Client: The target is an ester cyclase from Nonomuraea roseoviolacea, and the binder is an antibody Fv. Residues are numbered sequentially along each chain.
Target sequence: MLEMQKDVIRRIVREVFEQGNVEVVDELLAEDFVDHSLQHARFFSTASDREGFKQMALMARNGLSGLKAELDLVVAEGDLVAARVLATGVHDGPLMGVPPTGKPVDLADFHYFRFKNGKVSEHWNQFNALEVMQQLGVVPQP
Starting design, heavy-chain and light-chain: VH: QVQLQQSGAELVKPGASVKISCKASGYTFTGNWMNWVKQRPGKGLEWIGQILPVFDIINYNGKFKGKATLTADKSSSTAYMQFSSLTSEDSAVYFCARLNQLLSNALDYWGQGTTLTVSS VL: DIQMTQTTSSLSASLGDRVSISCRASQDIRKYLNWYQQKPDGTVKLLIHYSSTLQSGVPSRFSGSGFGTDYSLTITNLEQEDIATYFCQQSFNNPRTFGAGTKLEIK

This is the structural model for those sequences.
């Protein structure tokens, strides 16, 4: 159970985010998938379905070159899996409304995934958008 | 449903100040860049600048820095653009437009425009 | 600043025709090129973003293409409602810049 859930998450990280194979979303996420991520709705204005998830992946890939994502912490209880992803890349395309700066981006990306029938049925995501803006030089460091 | 409602036309004298408003609805105002664009008759479109209300980040086109001032009221979901020391060259239609980060930073919704006439 | 050039200031065409509007950037903008339609009443809407991606609700007779510095908007099966001015705009770098526009008239 947990190893299968981890393998699904590893495939999302590698195939969808690092490789840009967004078609895999239709294989790994349930047809009735819901993204509860407040940041996605409020800051990015994405839809809460599988298409919204694909849009988020494509935005990251289009804005960052050399995108690497490491799944470093995973814990599970029942059908809910919490994961920490460490992501790095270079800001060489438009990202978060900011023109390319050439600066490195380095962030911790936190996720909860709920599984139903071997697929991801629900998702919660948070990353520190202010810290990213600081790395891009758009917001002064404290 | 995204809507951007701008304040009405302004007729002002040279040297005056004016403040144009853009009220947003149907989306999370604070998390999205609001842009301002100038269009003079027979001239193209000129980008004035943008504001991201959640972080109060403002980027100006250098041509408008010191001329235009962008602000936002998060509680009313309203963006403002203020001009000072108006001249006849400031006579134009001014648009607010939302930047969509997921549409390659395109301006996906535009206000109806506000006509500013500076005349002696 | 990145200059955006639309060399054709106006076009006249017949209903049902196919037209193309060109837009050139002064440097590589990596497909961060958007197309807008301004109707005669002054209203502006997004047609295409990222060179070729059609905005939701825009008829499929509109299409975009291009990369690097050279981009185009194509309209097929022209309809009366397509009377408008069309602007390209780069979103790759600040300041954001627009082409001078191409006015489409139908005779």
């Amino acid at each position: 159970m947990l190893e299968m859930q981890k393998d699904v998450i590893r495939r999302i990280v590698r195939e969808v985010f690092e490789q840009g194979n967004v078609e895999v979303v239709d294989e790994l996420l349930a047809e009735d998938f819901v993204d509860h991520s407040l940041q996605h709705a409020r800051f990015f204005s994405t839809a809460s379905d599988r298409e919204g998830f694909k849009q988020m992946a494509l935005m990251a890939r289009n804005g960052l070159s050399g995108l690497k994502a490491e799944l470093d912490l995973v814990v599970a209880e029942g059908d809910l899996v919490a994961a920490r992803v460490l992501a790095t890349g270079v800001h060489d395309g438009p990202l978060m409304g900011v023109p390319p700066t050439g600066k490195p981006v380095d962030l911790a990306d936190f996720h909860y995934f709920r599984f139903k029938n071997g697929k991801v049925s629900e998702h919660w995501n948070q990353f520190n958008a202010l810290e990213v803006m600081q790395q891009l030089g758009v917001v002064p460091q404290p | 449903q995204v809507q951007l409602q701008q304040s009405g036309a302004e007729l002002v004298k040279p040297g005056a100040s004016v403040k144009i408003s853009c009220k947003a609805s149907g989306y999370t105002f604070t998390g999205n860049w609001m842009n301002w664009v100038k269009q003079r008759p027979g001239k193209g479109l000129e980008w004035i600048g943008q504001i991201l209300p959640v972080f109060d980040i403002i980027n100006y086109n250098g041509k408008f820095k010191g001329k235009a001032t962008l602000t936002a009221d998060k509680s009313s979901s309203t963006a403002y653009m203020q001009f000072s020391s108006l001249t006849s060259e400031d006579s134009a239609v001014y648009f607010c437009a939302r930047l969509n980060q997921l549409l390659s930073n395109a301006l996906d919704y535009w206000g109806q425009g506000t006509t500013l006439t500076v005349s002696s | 600043d990145i200059q955006m050039t639309q060399t054709t200031s106006s076009l006249s065409a017949s209903l049902g025709d196919r037209v193309s509007i060109s837009c050139r950037a002064s440097q590589d903008i990596r497909k961060y090129l958007n197309w807008y339609q301004q109707k005669p009443d002054g209203t502006v809407k997004l047609l295409i973003h990222y060179s070729s991606t059609l905005q939701s609700g825009v008829p499929s007779r509109f299409s975009g293409s291009g990369f690097g510095t050279d981009y185009s908007l194509t309209i097929t099966n022209l309809e009366q409602e397509d009377i408008a001015t069309y602007f390209c705009q780069q979103s790759f770098n600040n300041p954001r810049t627009f082409g001078a526009g191409t006015k489409l008239e139908i005779k």

Consultant: Everything said here about structure and binding is computed from predicted structures; none of it has been measured.

Client: Take the starting design as the running best. Heavy-chain Phe55, in CDR-H2, packs against target Phe43, Ala129, Leu130 and Met133. Is the target predicted to be bound better with heavy-chain F55E?

Consultant: No, far worse in the predictions, so the starting design stays. The model no longer settles on a definite placement for the binder. The likely reason is that Glu puts a negative charge where an aromatic ring sat among greasy target side chains.

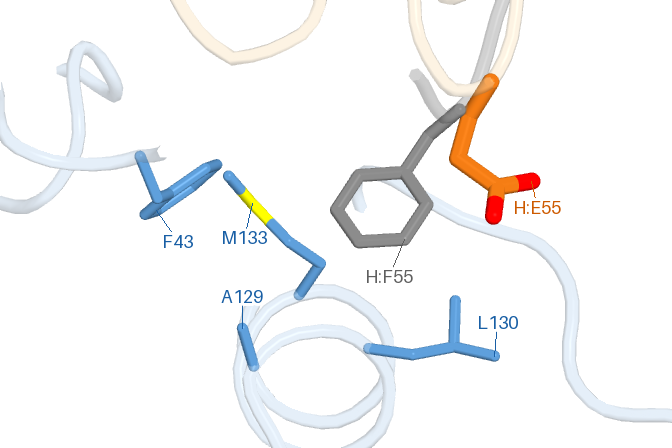
Heavy-chain F55E laid onto the earlier design's pose, near target Phe43, Ala129, Leu130 and Met133 (old side chain gray, new one orange, target residues blue). These views use one predicted model apiece and draw its polar contacts as dashes; only those that persist from model to model count as bonds in the text.

Client: Next is light-chain Asn94, in CDR-L3, which rests on target Pro99. Please excuse the basic question, but what does light-chain N94R do to predicted affinity for the target?

Consultant: It reduces it, by a large margin, and the mutation is dropped. Again the prediction gives no trustworthy docked arrangement, so there are no new contacts to read. Arg is much larger than Asn and charged, which probably suits the spot beside Pro99 poorly.

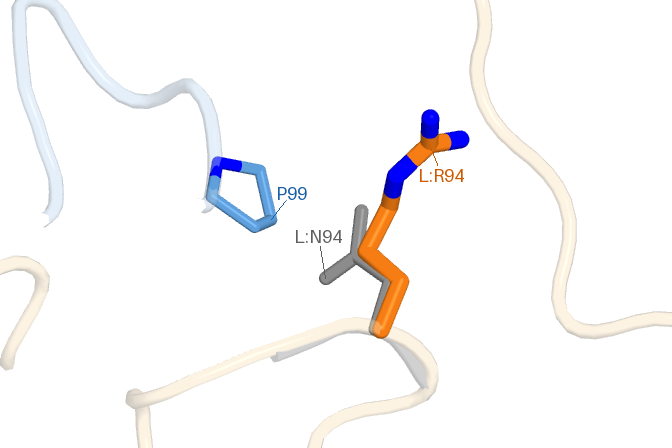
Light-chain N94R laid onto the earlier design's pose, near target Pro99.

Client: Back to heavy-chain Phe55 and its packing on Phe43, Ala129, Leu130 and Met133. Will the target be bound less tightly after heavy-chain F55Y, according to the model?

Consultant: No, about equally tightly, as predicted. The running best is unchanged. Tyr55 still packs on Ala129 and Leu130 but loses Phe43 and Met133, and heavy-chain Leu102 lets go of target Gln55. Keeping an aromatic ring, without a charge, may be what makes Tyr tolerable where Glu is not.

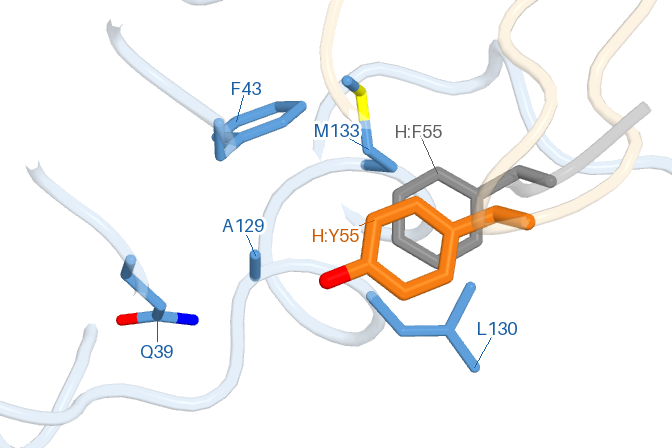
Heavy-chain F55Y with target Gln39, Phe43, Ala129, Leu130 and Met133.

Client: Light-chain Arg30, in CDR-L1, hydrogen-bonds to the backbone of target Asp92. Quick sanity check on light-chain R30K: predicted gain, loss, or wash?

Consultant: A predicted wash, so Arg30 stays. Lys30 holds no lasting contact with the target. Elsewhere, heavy-chain Val54 now packs on Phe43, and heavy-chain Gln101 hydrogen-bonds to the backbone of Met96. Lys keeps the positive charge near the acidic Asp92, which may offset the lost hydrogen bond.

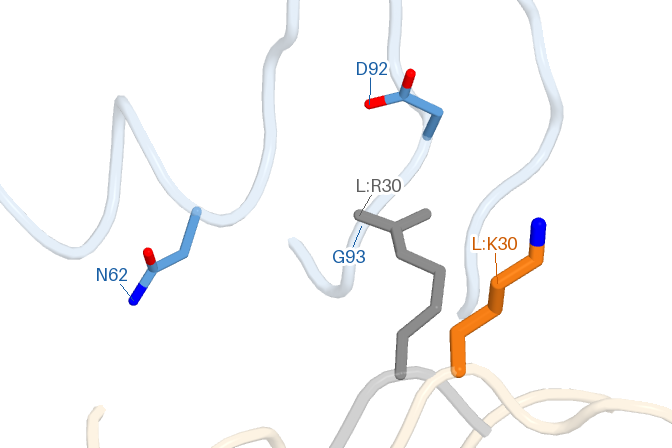
Light-chain R30K with target Asn62, Asp92 and Gly93.

Client: Now two mutations together: heavy-chain G31T/light-chain R30L. Gly31, in CDR-H1, only grazes target Arg42 and Phe43, while Arg30 makes that bond to the Asp92 backbone. Is the pair likely to be harmful to binding?

Consultant: Yes, it is predicted to be harmful, and neither mutation is kept. The modelled complex loses its definite pose. Leu30 gives up both the charge and the hydrogen-bonding ability of Arg, a plausible contributor, but this design cannot separate it from the effect of Thr31.

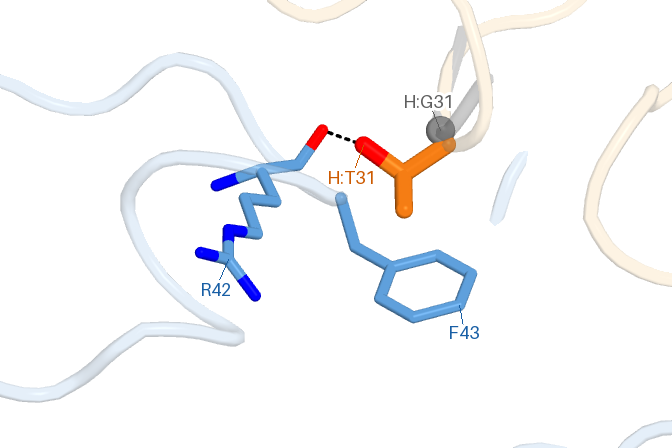
Heavy-chain G31T with target Arg42 and Phe43.

Client: Another pair: heavy-chain L52Y/light-chain R30K. Leu52, in CDR-H2, packs on target Phe43, and Arg30 is as before. Does the binder bind the target better with both, in the predictions?

Consultant: No, far worse, and the running best stands. No reliable pose emerges for either new residue. Since R30K alone is predicted to be neutral, suspicion falls on Tyr52, or on the combination; L52Y needs its own test.

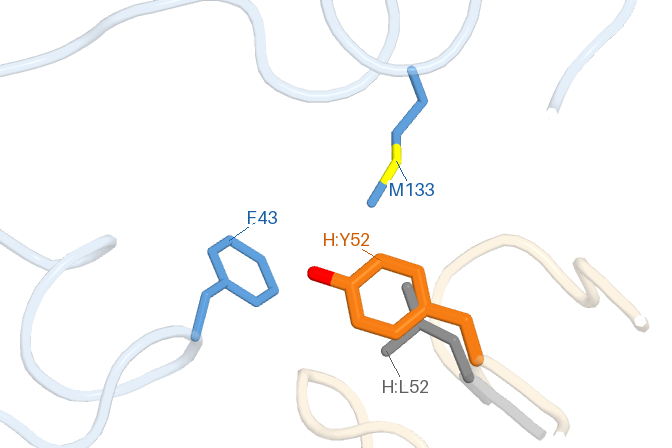
Heavy-chain L52Y, from the paired design, with target Phe43 and Met133.

Client: Then here is that test: heavy-chain L52Y alone, replacing the Leu that packs on Phe43. What does it do to predicted affinity?

Consultant: It reduces it, plainly though less drastically than the pair, and Leu52 is retained. Tyr52 packs on target Met133 instead of Phe43, and neighbouring Phe55 loses its own packing on Phe43. The bulkier, more polar Tyr probably disturbs a greasy patch that Leu fits.

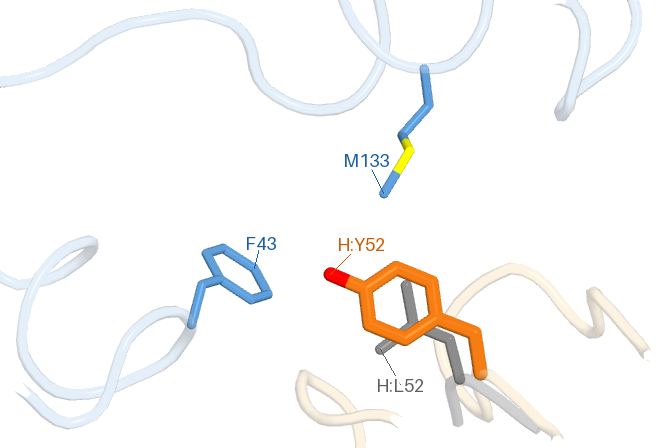
Heavy-chain L52Y as a single mutation, with target Phe43 and Met133.

Client: Light-chain Arg30 once more, with its hydrogen bond to the Asp92 backbone. Will the target be bound less tightly after light-chain R30Y, as modelled?

Consultant: Yes, less tightly, by prediction, so Arg30 remains. Tyr30 finds no stable partner on the target. Heavy-chain Ile57 gains Met133, but Phe55 loses it, Gln101 loses Phe44 and Leu102 loses Gln55. Tyr lacks the positive charge that Arg and Lys share, which may be why it fares worse than Lys.

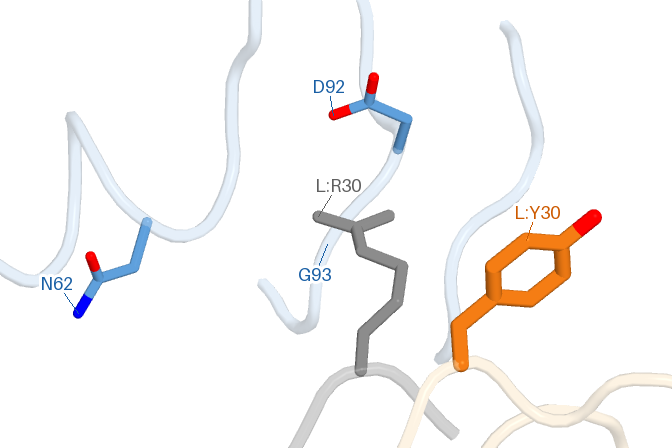
Light-chain R30Y with target Asn62, Asp92 and Gly93.

Client: Two CDR-H1 mutations together: heavy-chain T28S/G31F. Thr28 packs on target Arg42, and Gly31 only grazes Arg42 and Phe43. Quick sanity check: predicted gain, loss, or wash?

Consultant: A predicted gain. Both mutations are carried forward in the new running best. Phe31 packs on Arg42 and Phe43, while Ser28 merely skims Arg42. Val54 gains Phe43 and Ile57 gains Met133, at the cost of heavy-chain Asn32's hydrogen bond to Ser45 and Leu102's contact with Gln55. The new aromatic surface is the likely source, though the two mutations are not separated.

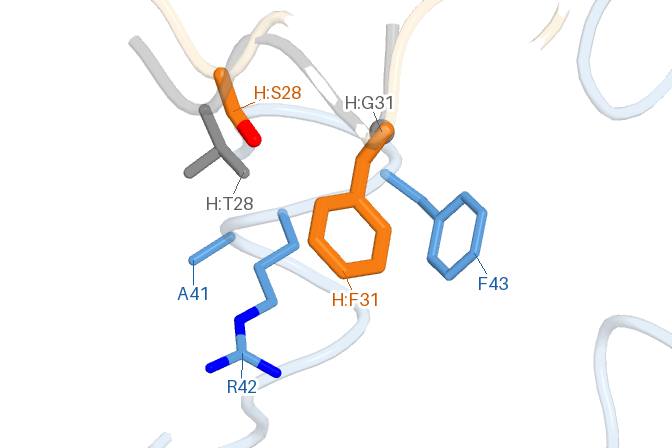
Heavy-chain T28S/G31F with target Ala41, Arg42 and Phe43.

Client: On that running best, heavy-chain Trp33, also in CDR-H1, hydrogen-bonds to the backbone of target Met96 and packs on Gly97. Is heavy-chain W33Y likely to be harmful to binding?

Consultant: No, it is predicted to be beneficial, and Tyr33 joins the running best. It keeps both of Trp's contacts. Phe55 gains Val139, heavy-chain Arg98 gains a hydrogen bond to Ser45, and Leu102 regains Gln55; heavy-chain Leu99 and Asn105 lose Gly97. The contacts at position 33 itself do not explain the gain. Perhaps the smaller aromatic ring lets its neighbours settle better.

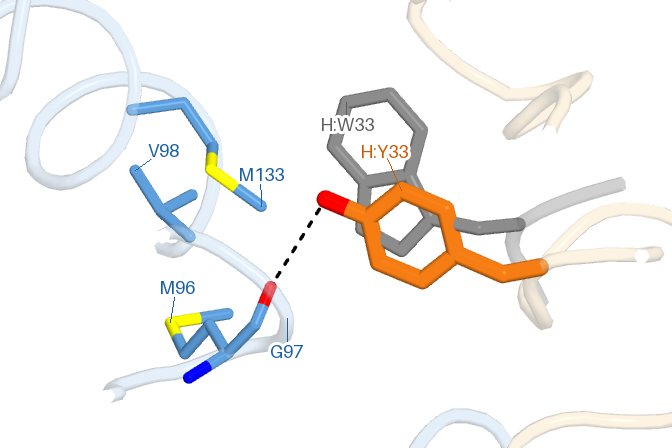
Heavy-chain W33Y with target Met96, Gly97, Val98 and Met133.

Client: Next pair: heavy-chain F55D/light-chain S91Y. Phe55 now packs on Phe43, Ala129, Leu130, Met133 and Val139; Ser91, in CDR-L3, lightly touches target Pro94. Does the binder bind better with both, by prediction?

Consultant: No, far worse, and both are left out. The model cannot place the binder with confidence. Asp55 brings a negative charge into the same greasy surroundings that Glu55 met, so it is the likelier culprit. The effect of Tyr91 stays unknown.

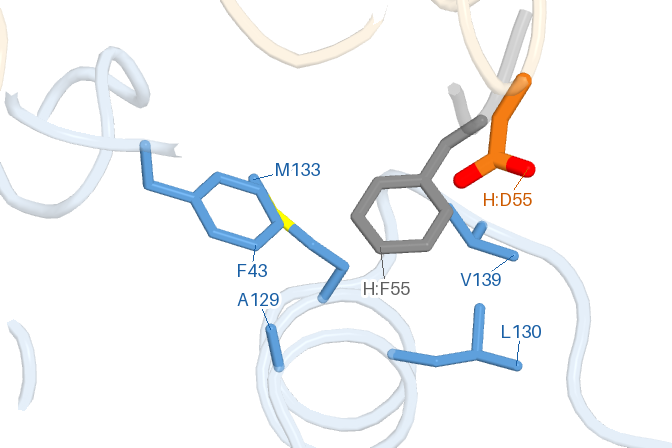
Heavy-chain F55D laid onto the earlier design's pose, near target Phe43, Ala129, Leu130, Met133 and Val139.

Client: Light-chain Tyr32, in CDR-L1, packs on target Pro94. What does light-chain Y32L do to predicted affinity?

Consultant: It reduces it, so Tyr32 stays. Leu32 still packs on Pro94 and adds Pro100, and heavy-chain Gln50, Leu99 and Gln101 pick up contacts. Against that, Phe55 loses Val139, light-chain Arg30 loses its hydrogen bond to the Asn62 backbone, and light-chain Phe92 loses Pro94. Contacts at position 32 alone would not predict a loss; the missing aromatic ring is a possible cause.

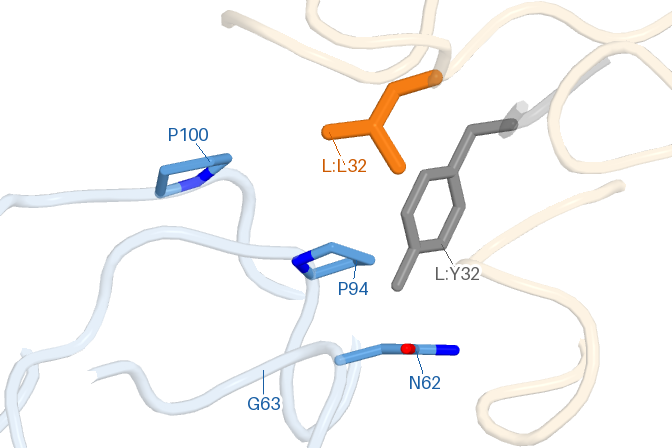
Light-chain Y32L with target Asn62, Gly63, Pro94 and Pro100.

Client: Light-chain N94R returns, now on the improved running best, where Asn94 still packs on Pro99. Will the target be bound less tightly in the predictions?

Consultant: Yes, far less tightly, as predicted, and Asn94 is kept. Once more no dependable pose results. The changes in CDR-H1 do not rescue it, which fits the idea that a large, charged side chain is unwelcome here.

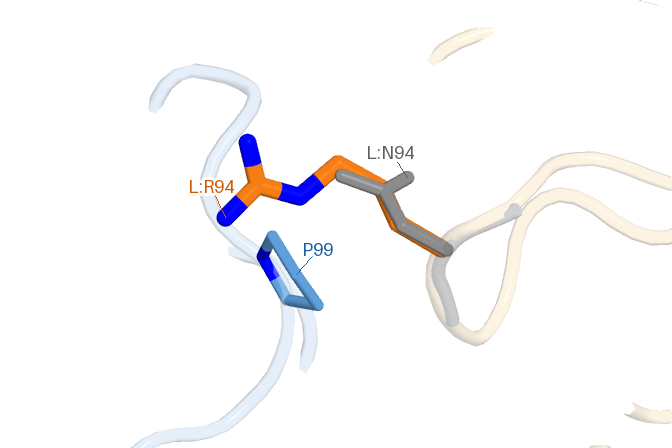
Light-chain N94R laid onto the earlier design's pose, near target Pro99.

Client: Light-chain R30L now comes alone. In the running best, Arg30 hydrogen-bonds to the backbones of both Asn62 and Asp92. Predicted gain, loss, or wash?

Consultant: A large predicted loss, so Arg30 stays. The binder's placement becomes uncertain. Leu can neither carry the charge nor form those hydrogen bonds, which is the probable reason.

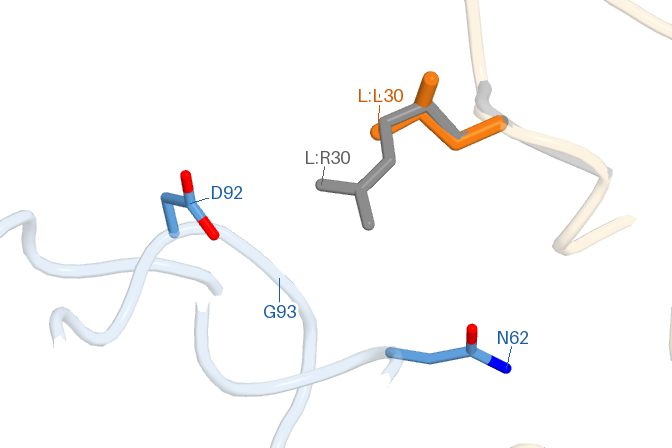
Light-chain R30L laid onto the earlier design's pose, near target Asn62, Asp92 and Gly93.

Client: Heavy-chain Asn32, in CDR-H1, hydrogen-bonds to the backbone of target Arg42. Is heavy-chain N32H likely to be harmful to binding?

Consultant: No, it is predicted to be beneficial, and it is carried forward. His32 keeps the Arg42 bond, packs on Phe43 and hydrogen-bonds to Ser45. Heavy-chain Leu103 gains Leu58, while Phe55 loses Val139, Gln101 loses Met96 and light-chain Arg96 loses its bond to the Gly97 backbone. His probably helps by being both aromatic and polar.

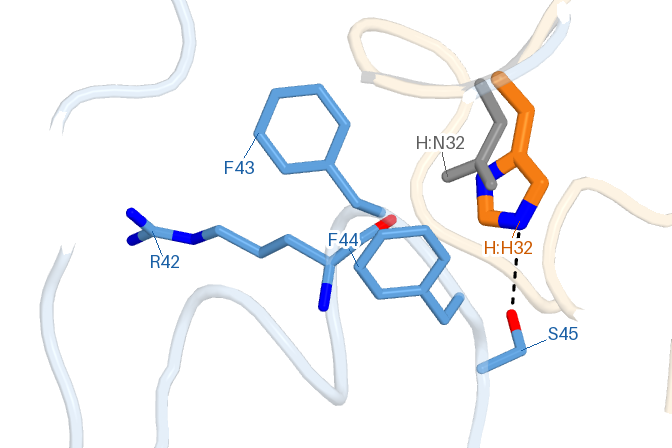
Heavy-chain N32H with target Arg42, Phe43, Phe44 and Ser45.

Client: Which design is the overall best, then?

Consultant: The last one, carrying heavy-chain T28S/G31F/N32H/W33Y and an unchanged light-chain. It is predicted to bind far better than the starting design.
Final design, heavy-chain and light-chain: VH: QVQLQQSGAELVKPGASVKISCKASGYSFTFHYMNWVKQRPGKGLEWIGQILPVFDIINYNGKFKGKATLTADKSSSTAYMQFSSLTSEDSAVYFCARLNQLLSNALDYWGQGTTLTVSS VL: DIQMTQTTSSLSASLGDRVSISCRASQDIRKYLNWYQQKPDGTVKLLIHYSSTLQSGVPSRFSGSGFGTDYSLTITNLEQEDIATYFCQQSFNNPRTFGAGTKLEIK

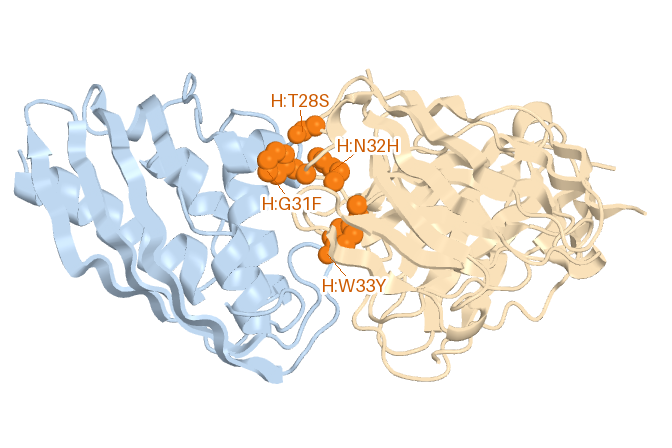
The whole final complex, target pale blue and binder pale orange, with the side chains that differ from the start as orange spheres.

Client: What does this target want from a binder?

Consultant: The predictions favor a greasy, aromatic heavy-chain face. Position 55 needs an uncharged aromatic: Phe or Tyr serves about equally, while acids are to be avoided. Position 52 prefers Leu to Tyr. In CDR-H1, His32 and Tyr33 are each favored, and Phe31 looks useful beside Arg42 and Phe43, though it was only tried together with T28S. Leu102 and Leu103 fill a pocket lined by Phe44, Leu58 and Met59, but neither was varied.

On the light-chain, position 30 wants a positive charge near Asp92: Arg is the safe choice, Lys looked neutral in the starting design, and Tyr and Leu are disfavored. Position 32 favors Tyr over Leu against Pro94. Position 94 should keep its small, neutral Asn beside Pro99; Arg fails there in both backgrounds.